The target is an Hpt (histidine phosphotransfer) domain-containing protein from Novosphingobium. The site is a largely helical surface, where leucines, alanines and phenylalanines lie beside charged residues and a histidine in a loop.

Target sequence: MAYLGEAIDAHLVRALGDDPELRRELRRAFLDSALAALDLMQRARCDANWRQAAERLKGLAATFHGDELITLADEAIAGVPGDPAIVRRIRRLLDEIDPAA

The starting binder is a nanobody: QVQLVESGGGSVQAGGSLRLSCAASGQTSSIRIIGWFRQAPGKEREGVAALLIMIDFPYYADSVKGRFTVSLDNAKNTVYLQMNSLKPEDTALYYCAAQLEGITSPTDENDYDYWGQGTQVTVSA

Here is the predicted structure of the unmutated complex.
């Protein structure tokens, strides 16, 4: 099973070629955006805000072909708004990504 | 299921500026990348710029870096291409295009699913 960071990097190499600096910039931009979306999920005060943030996370994951993150985002969208278990699972997955690597 | 309409083309003297618009309609929430392409007479169509929508991240071909800027207006579902310091070599029919499948090549036209009809840009010496 490929880790999230490895899956994203493999796709970026196929799409953009061997440009490590560009890959690093994109990985950092992805991680920053995904962590911001996860923070919005954690702070959501209503079901609509929870789902909006989870949909954003899904869109980010789809953009970078992060299949495992897409699956977790879908679980968050379909599940109970505010569920701390899905937030912990998503955070663990995002923690695999080293923006400096 | 996505329609793209370019506007803002025209004629300008070298050194001038133009701003192109790419207005998107339909299932716009599925768009991952908007790309700008151009085709000069007798040449192959080439990618000049792209915007990764979800992270607001621009990509530019070397020939336009520092002169062209892409940006997004979410409220209008519109991507702009600001073209400054225009040169006669920039004369071309400009197209916007959309990728819905995530990042593939931002400059490979074969990876774009939907295309506009194009807007003409003419730069005179």
């Amino acid at each position: 099973m490929a880790y999230l960071g490895e899956a994203i990097d493999a796709h970026l190499v196929r799409a953009l070629g061997d440009d490590p600096e560009l890959r690093r910039e994109l990985r950092r931009a992805f991680l920053d955006s995904a962590l911001a979306a996860l923070d919005l999920m954690q702070r959501a005060r209503c079901d609509a805000n929870w789902r909006q943030a989870a949909e954003r996370l899904k869109g980010l994951a789809a953009t970078f072909h992060g299949d495992e993150l897409i699956t977790l985002a879908d679980e968050a969208i379909a599940g109970v708004p505010g569920d701390p278990a899905i937030v912990r699972r998503i955070r663990r997955l995002l923690d695999e990504i080293d923006p400096a690597a | 299921q996505v329609q793209l309409v370019e506007s803002g083309g025209g004629s300008v003297q070298a050194g001038g500026s133009l701003r192109l618009s790419c207005a998107a309609s339909g299932q716009t929430s599925s768009i991952r990348i908007i790309g700008w392409f151009r085709q000069a007479p007798g040449k192959e169509r080439e990618g000049v710029a792209a915007l990764l929508i979800m992270i607001d991240f621009p990509y530019y071909a070397d020939s336009v870096k520092g002169r062209f800027t892409v940006s997004l207006d979410n409220a209008k579902n519109t991507v702009y291409l600001q073209m400054n310091s225009l040169k006669p070599e920039d004369t071309a029919l400009y197209y916007c295009a959309a990728q819905l499948e995530g990042i593939t090549s931002p400059t490979d036209e074969n990876d774009y699913d939907y295309w506009g009809q194009g807007t003409q840009v003419t730069v005179s010496a």

Every structure and binding effect here is computed, and none is measured in a lab. Each step edits the working design, the best one so far. Numbering runs sequentially along each chain, without an antibody numbering scheme.

## Step 1: F57L

The binder's Phe57, in CDR2, packs against target Leu22, Glu25 and Leu26. Does F57L raise, lower or preserve binding?

Result: It sharply lowers predicted binding. No reliable pose emerges, so the new contacts are unknown, but the broad aromatic ring may be an important anchor.

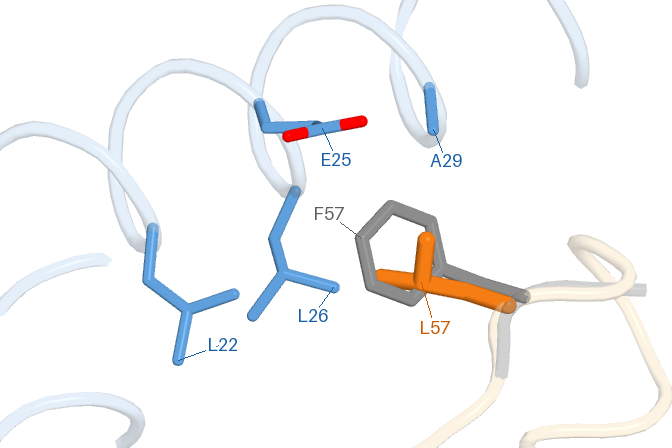
F57L near target Leu22, Glu25 and Leu26, with the old side chain gray, the new one orange and target residues blue. Dashes in these pictures mark polar contacts in a single prediction; the description keeps to bonds found in a majority of the models.

## Step 2: L52I

Also in CDR2, Leu52 only grazes target Leu26. Is binding gained or reduced with L52I?

Result: Gained, in the prediction, and the edit joins the working design. Ile52 brushes target Leu26 and Thr63, contacts too light to explain the gain.

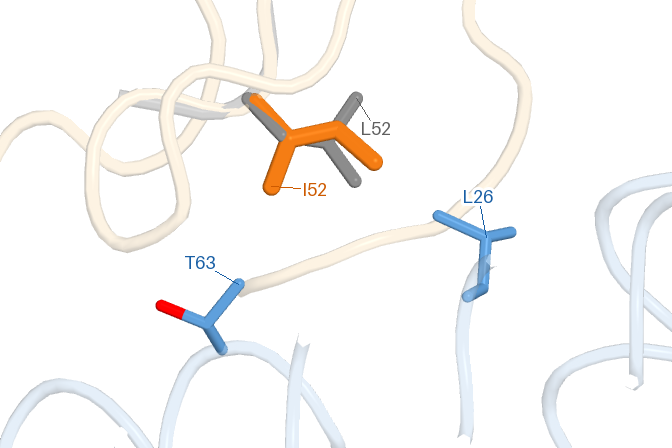
L52I beside target Leu26 and Thr63.

## Step 3: I55P

Ile55 in CDR2 rests on target Ala29 and Phe64. Would you expect I55P to make a better or a worse binder?

Result: A worse one, as modelled. Proline keeps both partners and adds target Leu60, but binder Met54 loses its backbone hydrogen bond to target Arg56, and binder Ile103 leaves target Leu12. The rigid ring may distort the loop.

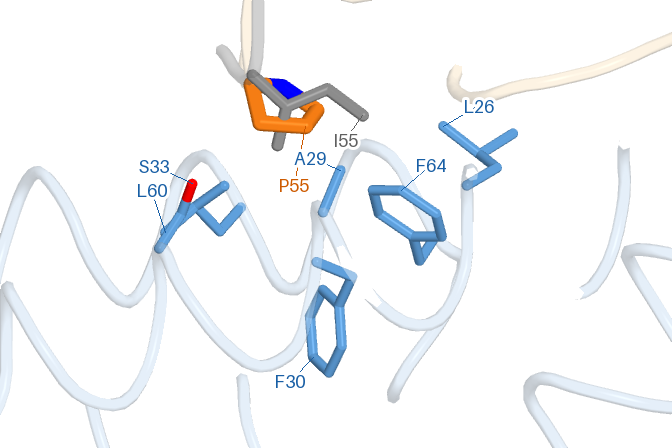
I55P among target Ala29, Leu60 and Phe64.

## Step 4: M54A

Besides that hydrogen bond, the binder's Met54 lies against target Arg56, Gly59 and Leu60. True or false: M54A costs some binding.

Result: False; predicted binding is retained. Alanine keeps only the Leu60 contact, suggesting the others are dispensable. Without a gain, Met54 stays.

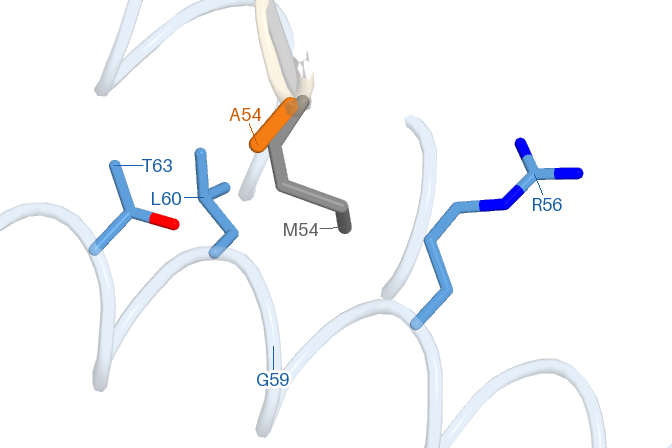
M54A with target Arg56, Gly59 and Leu60.

## Step 5: S105A

Ser105, in CDR3, makes glancing contact with target Ala15. Does S105A reduce affinity?

Result: No, computed affinity seems steady. Alanine touches Ala15 just as lightly, so the hydroxyl probably contributes little here. Serine stays.

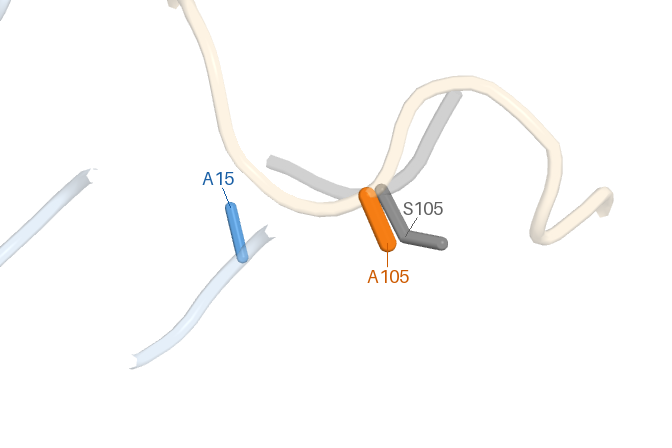
S105A next to target Ala15.

## Step 6: F57I

Back in CDR2, Phe57 spans target Leu22, Glu25 and Leu26. If the F57I variant were built, would it beat the working design?

Result: Probably not; it is predicted to fall short. Isoleucine holds Leu26 and reaches target Ala29, but lets go of Leu22 and Glu25. Like leucine, it seems too small to replace the ring.

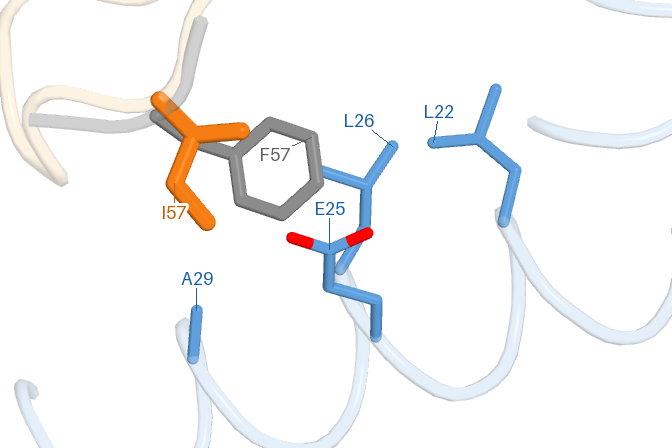
F57I with target Leu22, Glu25, Leu26 and Ala29.

## Step 7: I103E

Ile103 in CDR3 nestles against target Leu12, Thr63 and Phe64, with backbone hydrogen bonds to Thr63 and His65. Does I103E raise, lower or preserve binding?

Result: It lowers modelled binding. Glutamate forms a salt bridge with target Arg14 but gives up the packing and the hydrogen bonds. An exposed charge pair is likely a poor trade for them.

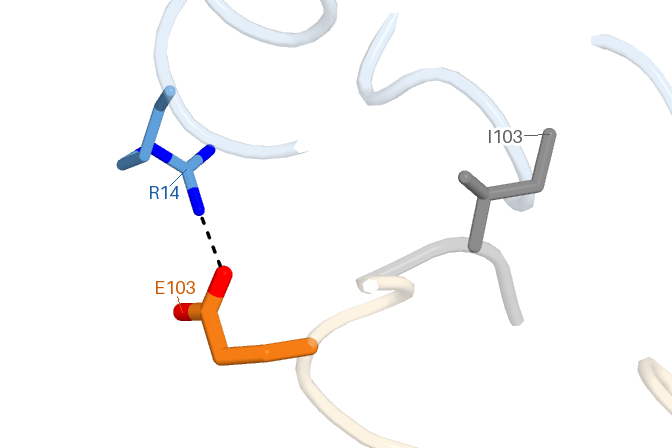
I103E and target Arg14, with the old binder laid onto the new pose.

## Step 8: R32H

Arg32, in CDR1, leans on target Thr63. Is binding gained or reduced with R32H?

Result: Neither; the prediction is about unchanged. Histidine packs against target Ala62 and Thr63 and hydrogen-bonds to the latter, apparently an even exchange. Arg32 stays.

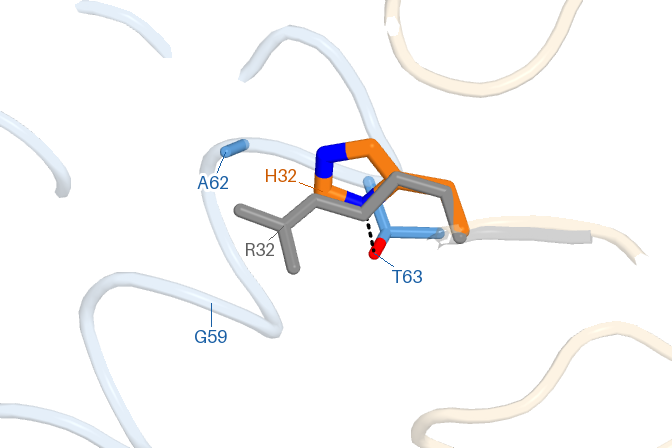
R32H near target Ala62 and Thr63.

## Step 9: R32N

With the binder's Arg32 still against target Thr63, does R32N make a better or a worse binder?

Result: A worse binder, by prediction. Asparagine hardly reaches Thr63 and may simply be too small. Elsewhere, binder Met54 loses its packing on target Arg56, and binder Ile103 loses target Leu12 and the bond to His65.

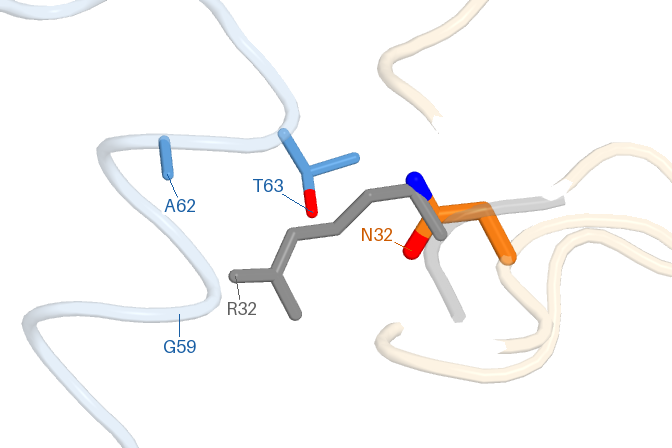
R32N near target Gly59, Ala62 and Thr63.

## Step 10: G102S

Gly102 in CDR3 skims target Ala62, Thr63 and His65. True or false: G102S costs some binding.

Result: True, the model loses binding. Serine hydrogen-bonds to His65, and binder Arg32 to Thr63, so the contacts don't explain the drop. The loop may need a backbone shape that glycine adopts most easily.

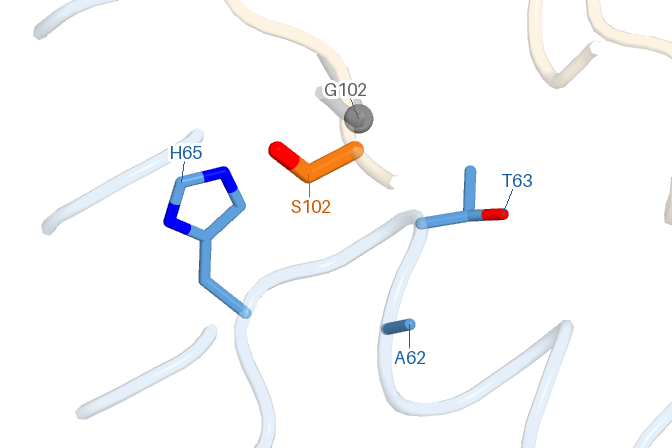
G102S beside target Ala62, Thr63 and His65.

## Step 11: I103L

The binder's Ile103 sits against target Leu12, Thr63 and Phe64, its backbone bonded to Thr63 and His65. Does I103L reduce affinity?

Result: No, predicted affinity increases, and the edit is kept. Leucine preserves the backbone bonds but shows less packing, leaving the gain unexplained by contacts. Its branch point, farther from the backbone, may suit the loop better.

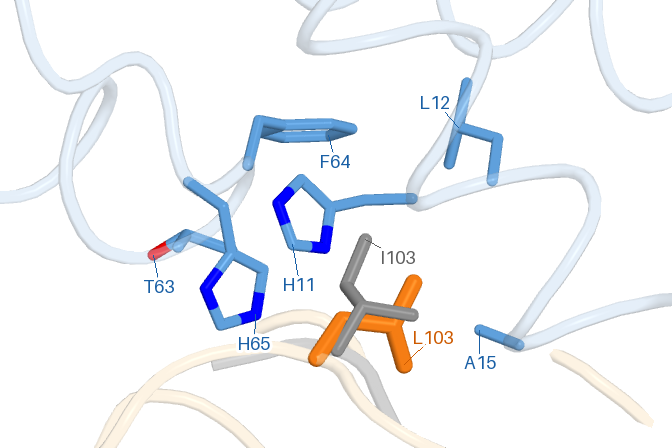
I103L among target Leu12, Thr63, Phe64 and His65.

## Step 12: P106L

Pro106 in CDR3 rests against target Leu16. Would a P106L variant beat the working design?

Result: Most likely yes, according to the prediction, so it carries forward. Leucine also meets Leu16, and binder Ile52 now packs against target Leu26. Removing proline's constraint may help the binder settle.

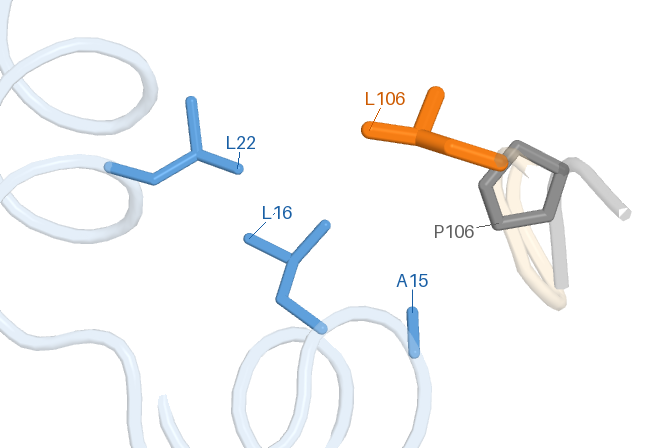
P106L with target Ala15, Leu16 and Leu22.

## Step 13: I55F

Consider the binder's Ile55 again, seated on target Ala29 and Phe64. Does I55F raise, lower or preserve binding?

Result: It lowers computed binding by a large margin. The ring keeps both partners and adds target Phe30, Ser33 and Leu60. More contact need not mean a better fit, and phenylalanine probably crowds this hollow.

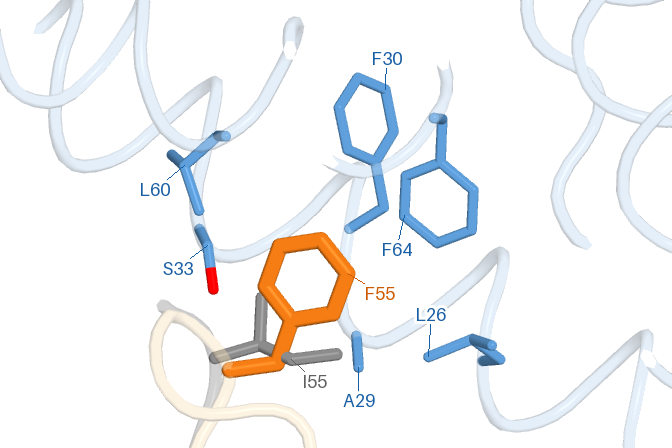
I55F among target Ala29, Phe30, Ser33, Leu60 and Phe64.

## Step 14: L103T

The binder's Leu103 now lies against target Ala15, with backbone bonds to Thr63 and His65. Is binding gained or reduced with L103T?

Result: Greatly reduced, as predicted by the model. Threonine keeps those bonds and trades Ala15 for packing and a backbone bond with target His11. Together with the glutamate result, this suggests the position needs a sizeable nonpolar side chain.

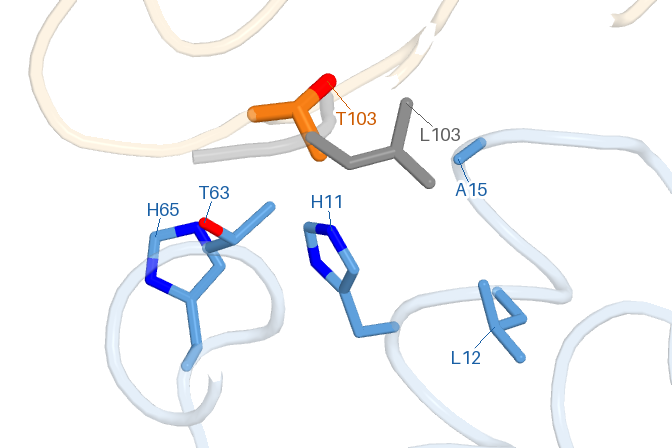
L103T with target His11, Ala15, Thr63 and His65.

## Step 15: I52L

The binder's Ile52 now packs against target Leu26 and Phe64. Does reverting it with I52L make a better or a worse binder?

Result: Neither; predicted binding stays comparable, and Ile52 remains. Leucine only brushes target Leu26, Thr63 and Phe64. Isoleucine's earlier advantage may depend on the rest of the design.

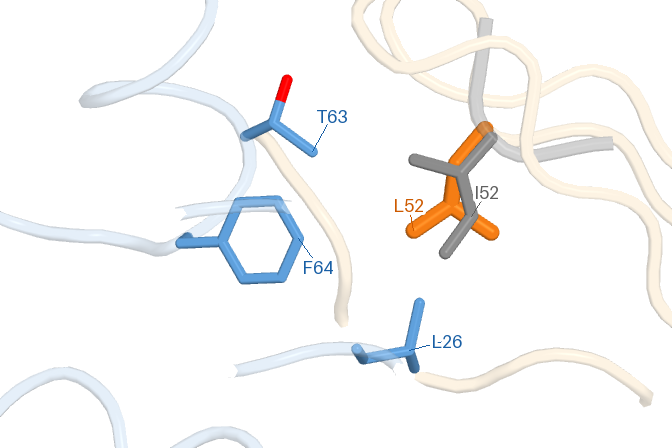
I52L near target Leu26, Thr63 and Phe64.

## Step 16: R32K

At this point the binder's Arg32 just grazes target Gly59, Ala62 and Thr63. True or false: R32K costs some binding.

Result: False; modelled binding holds, and arginine stays. Lysine packs against Thr63. Since histidine also serves and asparagine does not, reach may matter more than a particular chemical group.

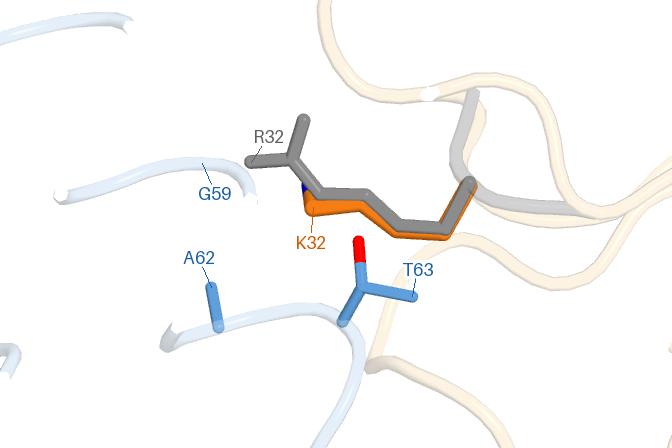
R32K beside target Gly59, Ala62 and Thr63.

## Step 17: I55P

The binder's Ile55 still contacts target Ala29 and Phe64, but CDR3 has changed since step 3. Does I55P reduce affinity in this setting?

Result: Yes, computed affinity again decreases. Proline adds target Leu26, Phe30 and Leu60, while binder Met54 once more loses its bond to target Arg56. M54A lost that bond harmlessly, so it may be a symptom of a distorted loop rather than the cause.

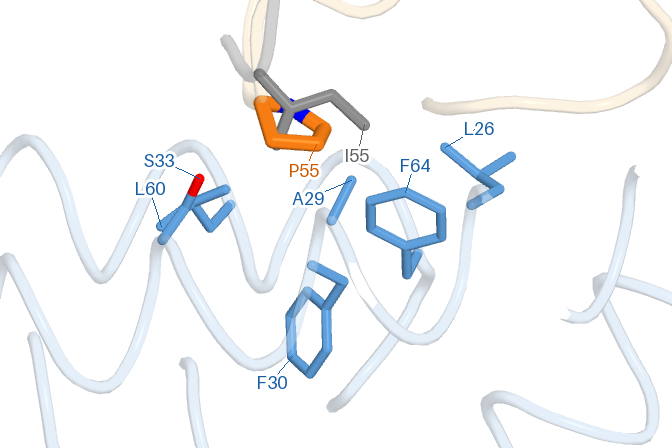
I55P among target Leu26, Ala29, Phe30, Leu60 and Phe64.

## Step 18: T104G

Thr104 in CDR3 lightly touches target Arg14 and Ala15. Would a T104G variant beat the working design?

Result: Most likely yes; predicted binding improves and the edit is adopted. Glycine touches just as lightly, but its neighbors shift. Binder Leu103 packs against target Phe64, while binder Leu106 leaves target Leu16 to pack on Ala15 and form a backbone-to-backbone hydrogen bond with it. Glycine's flexibility probably permits the rearrangement.

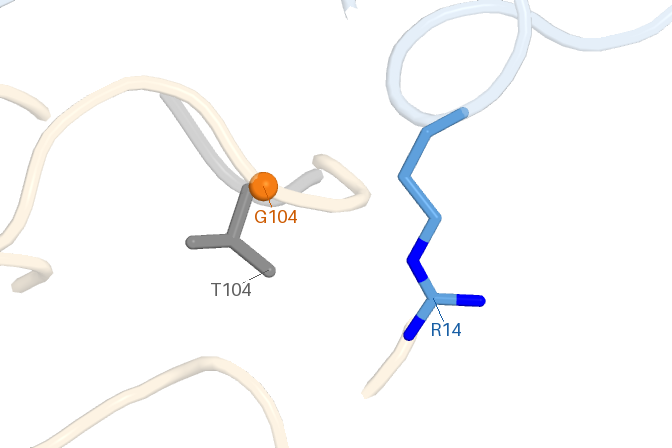
T104G near target Arg14.

## Step 19: G102I

The binder's Gly102 still skims target Ala62, Thr63 and His65. Does G102I raise, lower or preserve binding?

Result: It lowers predicted binding. Isoleucine packs against His65, but binder Leu103 loses its backbone bond to that residue, and binder Met54 its packing on target Arg56. With polar and nonpolar replacements both faring worse, glycine's backbone freedom is the likely requirement.

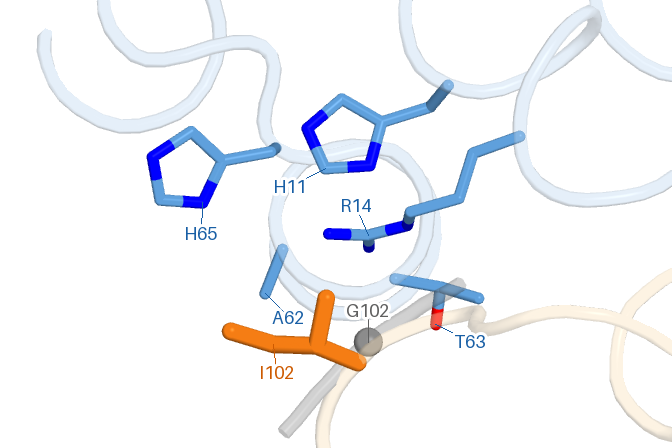
G102I with target Ala62, Thr63 and His65.

## What this target wants

The best design carries L52I, I103L, T104G and P106L. It is predicted to bind far better than the start, with a confidently modelled interface.

Final sequence: QVQLVESGGGSVQAGGSLRLSCAASGQTSSIRIIGWFRQAPGKEREGVAALIIMIDFPYYADSVKGRFTVSLDNAKNTVYLQMNSLKPEDTALYYCAAQLEGLGSLTDENDYDYWGQGTQVTVSA

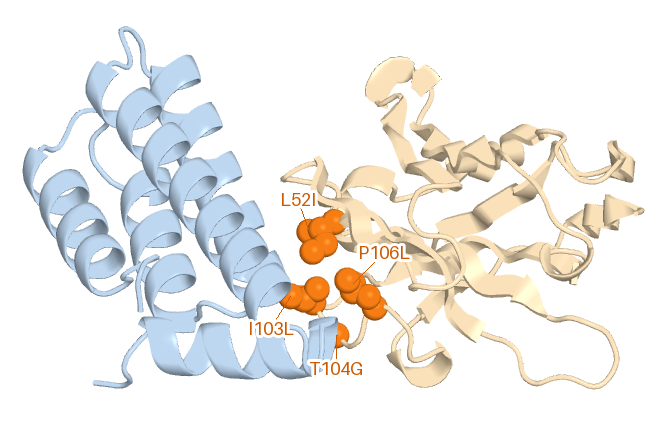
The final complex, with the target pale blue, the binder pale orange and side chains that differ from the start as orange spheres.

In the binder's CDR2, the predictions favor aromatic Phe57 across target Leu22, Glu25 and Leu26, and medium-sized Ile55 against target Ala29 and Phe64. Position 52 accepts isoleucine or leucine in the later design, and position 54 tolerates alanine.

In CDR3, they favor Leu103 against target Ala15 and Phe64, flanked by glycines and with its backbone bonded to target Thr63 and His65. Leucine is preferred over proline at 106. Binder Asp108 and Asp111 form salt bridges with target Arg14 in the final model, though no edit tests them. In CDR1, position 32 accepts arginine, lysine or histidine beside target Thr63.

The predictions argue against a smaller aliphatic residue at binder position 57, proline or an aromatic ring at 55, a polar or charged residue at 103, a side chain at 102 and asparagine at 32. Above all, they favor well-fitted nonpolar side chains and a CDR3 free to settle, since extra contacts often accompany weaker predicted binding.